# Mutating a minibinder against a Pedobacter lipocalin-like protein

The target is a lipocalin-like domain-containing protein from Pedobacter, or possibly one domain of it.

Target sequence: MSKSKIAPILLAFTALAFYACKKEVLTDKQAALQQLVGRWPLKYKIRTIEDGFGIRKDTTAYNPVDTLVFSADGKYIQTNKTVIKSGTFTLDEAGESITFSGTPALTQKFNYIRTNTIGLVVSDETDATGYVKVRTLTIDELSK

The binder is a 73-residue minibinder that meets it with two helices.

Starting sequence: SDRDRRIERDRYLAPARENLRDLQQALRELQRARRDEGGSMSPEERQQVEADIRLVQEYIRRNRAYIRRLEAQ

Backbone model:
Amino acid sequence: MSKSKIAPILLAFTALAFYACKKEVLTDKQAALQQLVGRWPLKYKIRTIEDGFGIRKDTTAYNPVDTLVFSADGKYIQTNKTVIKSGTFTLDEAGESITFSGTPALTQKFNYIRTNTIGLVVSDETDATGYVKVRTLTIDELSK
Amino acid sequence: SDRDRRIERDRYLAPARENLRDLQQALRELQRARRDEGGSMSPEERQQVEADIRLVQEYIRRNRAYIRRLEAQ
Repeated sequence: MSKSKIAPILLAFTALAFYACKKEVLTDKQAALQQLVGRWPLKYKIRTIEDGFGIRKDTTAYNPVDTLVFSADGKYIQTNKTVIKSGTFTLDEAGESITFSGTPALTQKFNYIRTNTIGLVVSDETDATGYVKVRTLTIDELSK
Repeated sequence: SDRDRRIERDRYLAPARENLRDLQQALRELQRARRDEGGSMSPEERQQVEADIRLVQEYIRRNRAYIRRLEAQ
């Protein structure tokens, strides 16, 4: 009986298996980009002071709230009804920092990337002149 | 989520524990200096070493309390 029916079935299973085996495993950079793409309201500036004895947070709400829009092709805009700023961005290979085009270019670390929030480090300073280190971390929080 | 809270807590625990180790080392060095060099210190220098020992001991107490609070979260 037909060997040709067996051969197409085997080729189909082989192709399906290769397709399944080609399931793409995202690099850290690609995963961060996939998470970053979209519209992100810039809502808060959060300053955290840690002094070895406790943590104090100060949160300031942006007014107005601009939206950052990141595209998969490496372009971004900052907008509030009109485009306020635009340019390009790149991510490092670890997906841990973003560099915005400009003069000069601006590189910021991600403090976190979550489903609905992103924290961008504005500054991260440690005063180690005393017996305890005092860390002051300022982030911009983008929140959908 | 509980996972996000644990990750954040653990982020603060590591620096706090490092501070404790550094404080404990600083205390040992101050006590060694008092023991080994006290005879050659001026009265002012000796008073400063004693003040620093008291300050570091207080910081160790406060830092341990902070670590306990983080661990209890």

The target site includes a loop running from Asp51 to Gly54, with Phe53 in it, and another carrying Tyr131. Nearby strands supply nonpolar Ile55 and Val132 and charged Glu50, Lys57, Lys133 and Arg135.

All structures and binding changes here are computed predictions, not laboratory observations. Each candidate is made from, and compared with, the working design, meaning the best so far. Mutations always refer to the binder.

## V56W

Binder Val56, in helix 2, rests against target Tyr131. What happens with tryptophan there?

Predicted binding is greatly reduced, and no reliable complex emerges. The large indole probably cannot fit where valine sits. The starting sequence remains the working design.

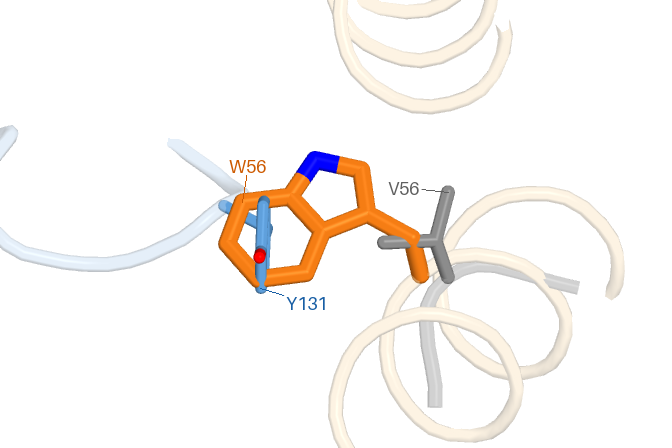
V56W overlaid on the earlier pose near target Tyr131, with the old side chain gray, the new one orange and target residues blue. In every panel, a dashed line is a polar contact in that particular model; some don't hold up in repeat predictions, and the text doesn't count them.

## R11P/A26G

In binder helix 1, Arg11 grazes target Asn111 and Ala26 lies against target Tyr131. How do proline and glycine fare?

The pair is expected to hurt badly and is dropped. The binder's placement becomes uncertain. Both residues tend to destabilize helices, so either could be responsible.

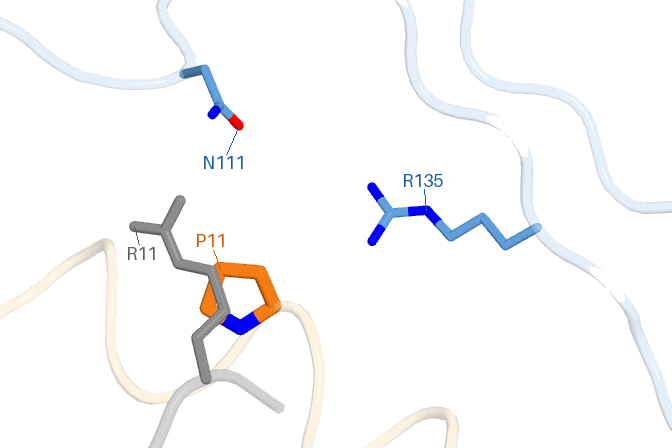
R11P with target Asn111 and Arg135.

## Y12Q/P43G

Binder Tyr12, in helix 1, contacts target Glu50 and Ile55, while Pro43, in helix 2, has no lasting target contact. What follows from glutamine and glycine?

Predicted binding improves, and this becomes the working design. Gln12 keeps only Ile55. Binder Arg11 gains a salt bridge to Glu50, though it also nears the like-charged Arg135. Binder Asn19 reaches target Gly52, and Tyr66 leaves Ile55. The smaller glutamine may give Arg11 access to Glu50, but Gly43, still away from the target, could contribute indirectly.

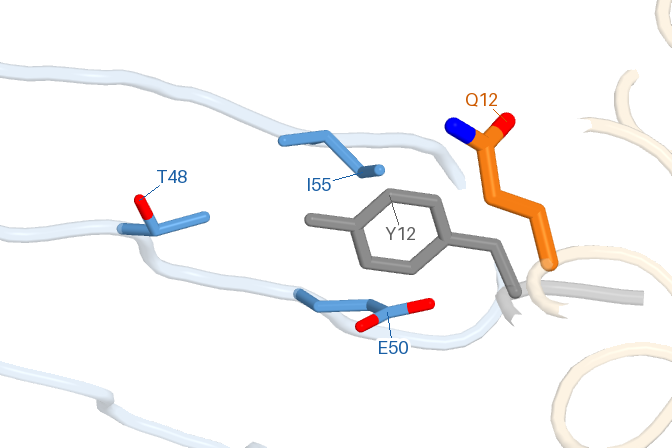
Y12Q with target Thr48, Glu50 and Ile55.

## R62Y

Binder Arg62, in helix 2, leans on target Phe53. Does tyrosine suit that aromatic neighbor?

Predicted binding falls sharply, with no dependable pose, so Arg62 stays. A flexible, charged chain may lie along Phe53 in a way that a rigid ring cannot.

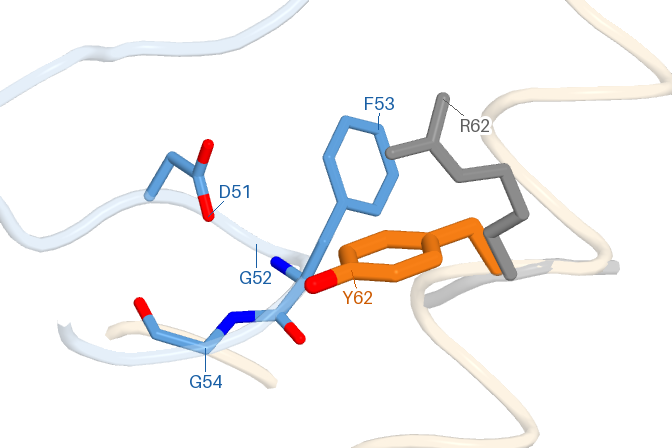
R62Y overlaid on the earlier pose, with target Asp51 through Gly54.

## E18V/R69Y

Binder Glu18, in helix 1, forms a salt bridge with target Lys133. Arg69, in helix 2, hydrogen-bonds to the backbone of target Phe53. What do valine and tyrosine do?

They are expected to hurt severely and are discarded. No trustworthy pose remains. Valine cannot form the salt bridge and tyrosine may miss the backbone, but their effects cannot be separated.

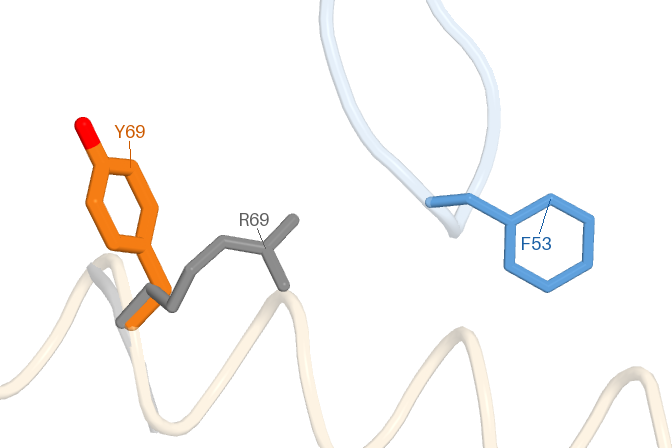
R69Y overlaid on the earlier pose, with target Phe53.

## N19F

Binder Asn19, in helix 1, touches target Gly52. How does phenylalanine compare?

This candidate's predicted binding is much weaker, and the model cannot settle on a complex. A bulky ring may crowd the space between the target's loops. Asn19 is retained.

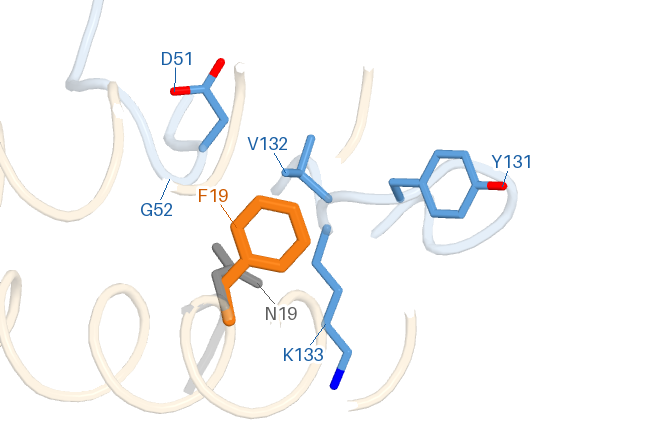
N19F overlaid on the earlier pose, with target Asp51, Gly52 and Tyr131 through Lys133.

## R69Q

Can glutamine stand in for binder Arg69, which hydrogen-bonds to the target's Phe53 backbone?

The mutation is expected to hurt, so arginine stays. Gln69 makes no steady target contact. It can donate hydrogen bonds, but is probably too short to reach.

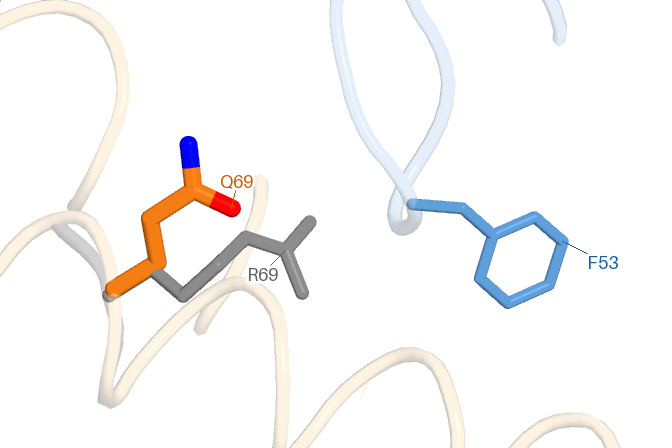
R69Q with target Phe53.

## L23I/R69Q

Binder Leu23, in helix 1, sits against target Tyr131 and Val132. What if it becomes isoleucine while Arg69, the partner of the Phe53 backbone, again becomes glutamine?

Predicted binding is heavily reduced, and neither mutation is kept. Ile23 holds Val132 but loses Tyr131, Gln69 is again detached, and binder Asn19 leaves Gly52. The drop exceeds that of R69Q alone, suggesting that isoleucine's branching near the backbone fits poorly here.

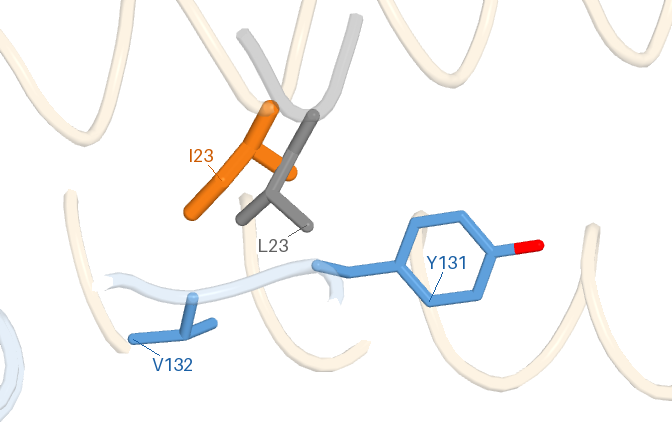
L23I with target Tyr131 and Val132.

## V56A/Y66K

In binder helix 2, Val56 contacts target Tyr131, and Tyr66 covers target Gly52, Phe53 and Gly54. What is the effect of alanine and lysine?

A large loss of binding is predicted, without a credible pose, and the pair is rejected. Alanine may leave a gap, and lysine lacks a flat face for the glycine-rich loop. Either could explain the loss.

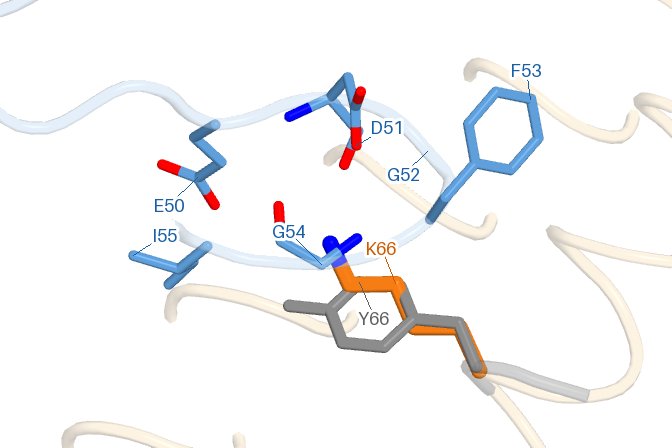
Y66K overlaid on the earlier pose, with target Glu50 through Ile55.

## L23R/R62Q

Binder Leu23 touches target Tyr131 and Val132, and Arg62 touches target Phe53. How does the design respond to arginine and glutamine, respectively?

The combination is expected to hurt greatly and is set aside. The bound arrangement is unresolved. Charge in a nonpolar patch could be costly, as could a shorter chain beside Phe53.

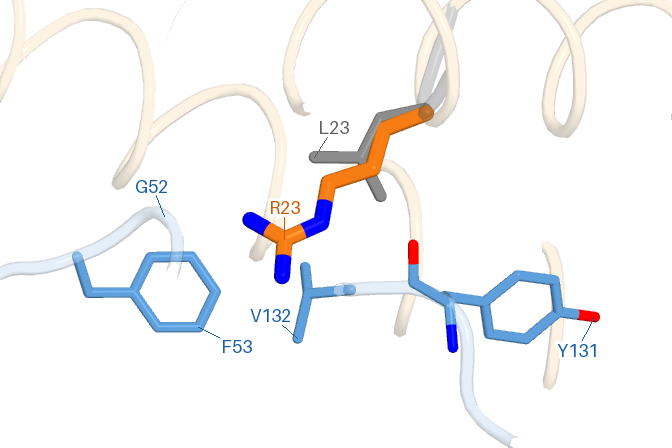
L23R overlaid on the earlier pose, with target Gly52, Phe53, Tyr131 and Val132.

## R11Y

Binder Arg11 pairs with target Glu50 but lies near positively charged target Arg135. What does uncharged tyrosine change?

Predicted binding drops steeply, so Arg11 remains. Tyr11 finds no stable partner on the target. Losing the salt bridge apparently outweighs any relief from repulsion.

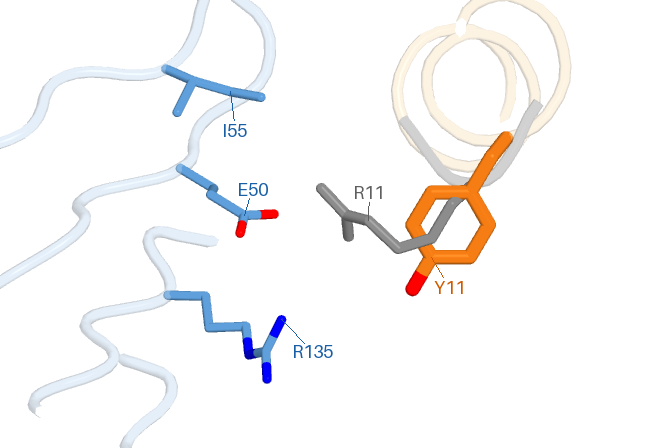
R11Y with target Glu50, Ile55 and Arg135.

## P15F

Binder Pro15, in helix 1, only brushes target Glu50. What comes of phenylalanine here?

It is expected to help and joins the working design. Phe15 lies against target Glu50, Asp51, Lys133 and Arg135. Binder Asn19 now touches Lys133 and hydrogen-bonds to its backbone, and Asp22 forms a salt bridge with it, although Leu23 loses Val132. The ring probably fills unused space along the hydrocarbon parts of the charged side chains, and removing proline may steady the helix.

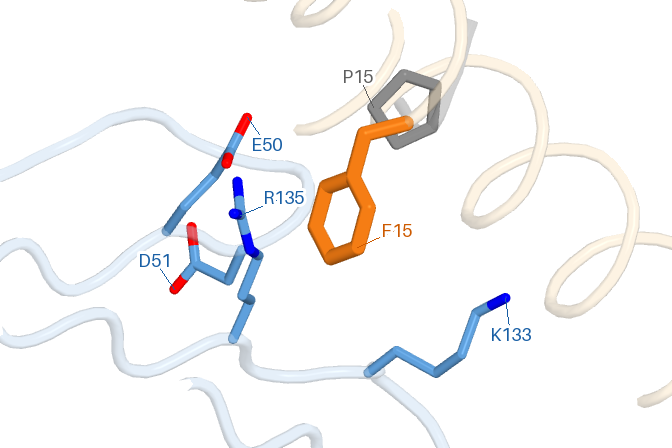
P15F with target Glu50, Asp51, Lys133 and Arg135.

## Q12Y/F15P

Binder Gln12 touches target Ile55, and Phe15 touches target Glu50, Asp51, Lys133 and Arg135. What if both revert to their starting residues?

Predicted binding is far lower, and the working design stands. Tyr12 regains Glu50, but Pro15 hardly reaches the target. Binder Arg11 loses its salt bridge and Asn19 its packing, while Leu23 recovers Val132 and Tyr66 recovers Ile55. Given the P15F result, losing that ring probably explains part of the decline.

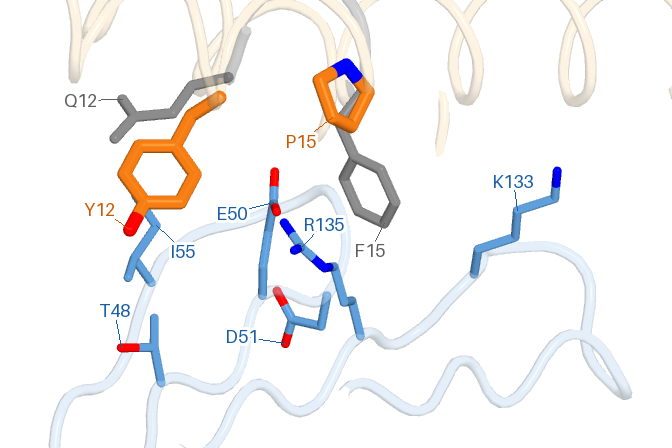
Q12Y/F15P with target Thr48, Glu50, Asp51, Ile55, Lys133 and Arg135.

## N19W

Binder Asn19 contacts target Gly52 and Lys133, hydrogen-bonding to the latter's backbone. How does tryptophan fare?

It is expected to hurt and is not adopted. Trp19 spreads over Gly52, Phe53, Tyr131, Val132 and Lys133, with a hydrogen bond to the Tyr131 backbone instead. However, binder Leu23 and Leu55 lose Tyr131, and Asn63 no longer packs against Gly52. As with phenylalanine, bulk here seems to disturb the surrounding fit.

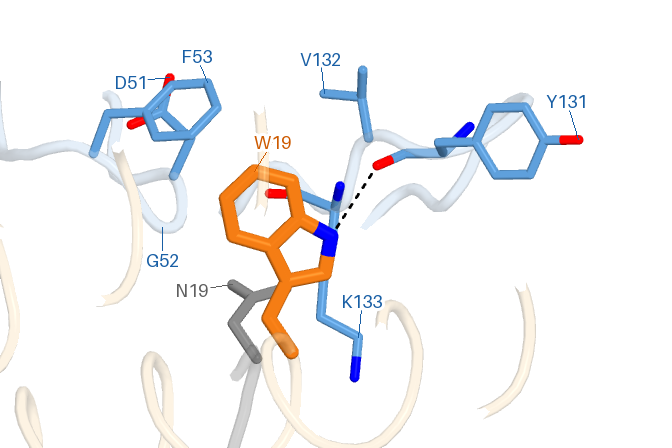
N19W with target Asp51 through Phe53 and Tyr131 through Lys133.

## Q12Y/D22F

In binder helix 1, Gln12 touches target Ile55 and Asp22 forms a salt bridge with target Lys133. What do tyrosine and phenylalanine bring?

Predicted binding is improved, making this the working design. Phe22 nestles against target Ala128, Tyr131, Val132 and Lys133. Tyr12 contacts Glu50 and Ile55 and hydrogen-bonds to Lys57.

Elsewhere, binder Asp4 meets Arg114, Glu8 pairs with Lys57, and Arg11 trades its Glu50 salt bridge for a hydrogen bond to Asn111. Phe15 loses Asp51, and Asn63 its packing on Gly52. Covering the largely nonpolar patch with Phe22 may outweigh the lost salt bridges, but neither mutation is tested alone.

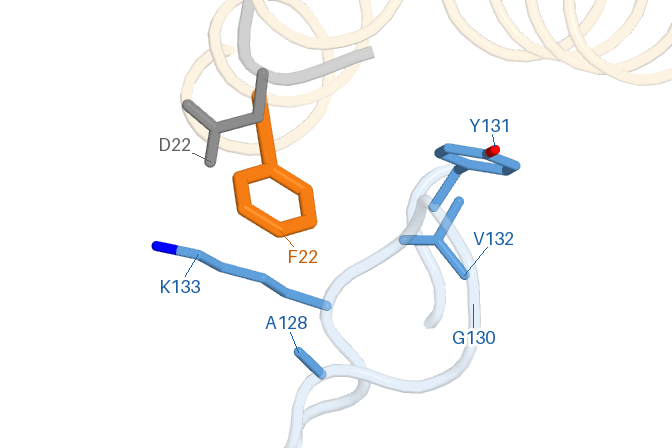
D22F with target Ala128 and Gly130 through Lys133.

## F15Y/R62L

Binder Phe15 now contacts target Glu50, Thr126, Lys133, Val134 and Arg135, while Arg62 lies against target Phe53. What results from tyrosine and leucine?

Predicted binding is reduced, so both are left out. Tyr15 hydrogen-bonds to the Lys133 and Arg135 backbones but loses Thr126 and Val134. Leu62 still touches Phe53. Binder Asn19 and Leu23 gain Val132, while Arg11 loses its bond to Asn111, Glu18 its packing on Lys133, and Phe22 its contact with Ala128. The hydroxyl may shift helix 1, or leucine may be a poorer partner for Phe53.

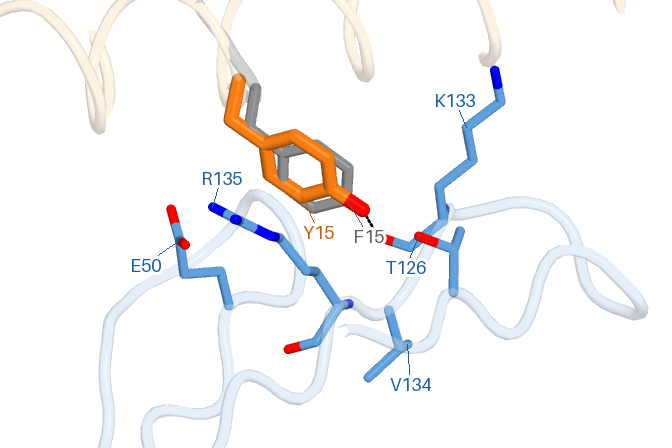
F15Y with target Glu50, Thr126 and Lys133 through Arg135.

## The resulting design

The best design is the Q12Y/D22F candidate. With Tyr12 restored, it differs from the start by P15F/D22F/P43G. Its predicted binding is greatly improved over the start, and its interface is modelled with confidence.

Final sequence: SDRDRRIERDRYLAFARENLRFLQQALRELQRARRDEGGSMSGEERQQVEADIRLVQEYIRRNRAYIRRLEAQ

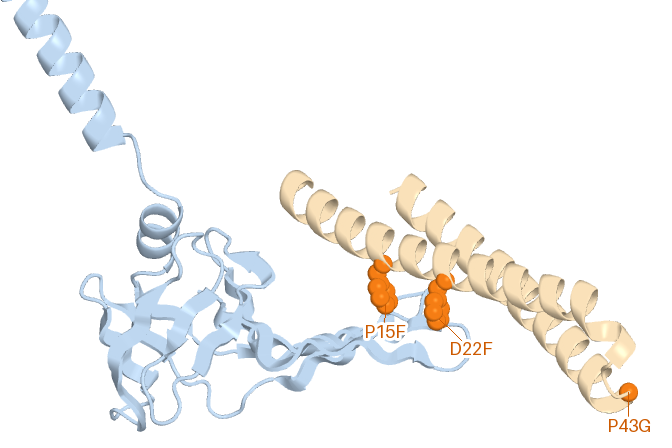
The final complex, with the target pale blue, the binder pale orange and side chains that differ from the start as orange spheres.

## What this target wants

The predictions favor close packing around both target loops. Tyr131 is surrounded by binder Phe22, Leu23, Ala26, Leu30, Leu55, Val56 and Tyr59, with a hydrogen bond from Asp52. The Phe53 loop is held by binder Tyr59, Arg62, Asn63 and Tyr66, while Arg69 supplies a long donor to its backbone.

Along binder helix 1, they favor phenylalanine at 15, compact polar asparagine at 19 and, with less direct evidence, phenylalanine at 22 alongside Tyr12. Binder Asp4, Glu8 and Glu18 complement target Arg114, Lys57 and Lys133, and Arg11 offers a long polar side chain.

The predictions argue against bulky rings at binder positions 19 and 56, tyrosine at 11 or 62, a shorter side chain at 69, and probably isoleucine at 23. Proline and glycine at helical contact positions are also suspect. Extra contacts appear most useful where they fill open space without displacing their neighbors.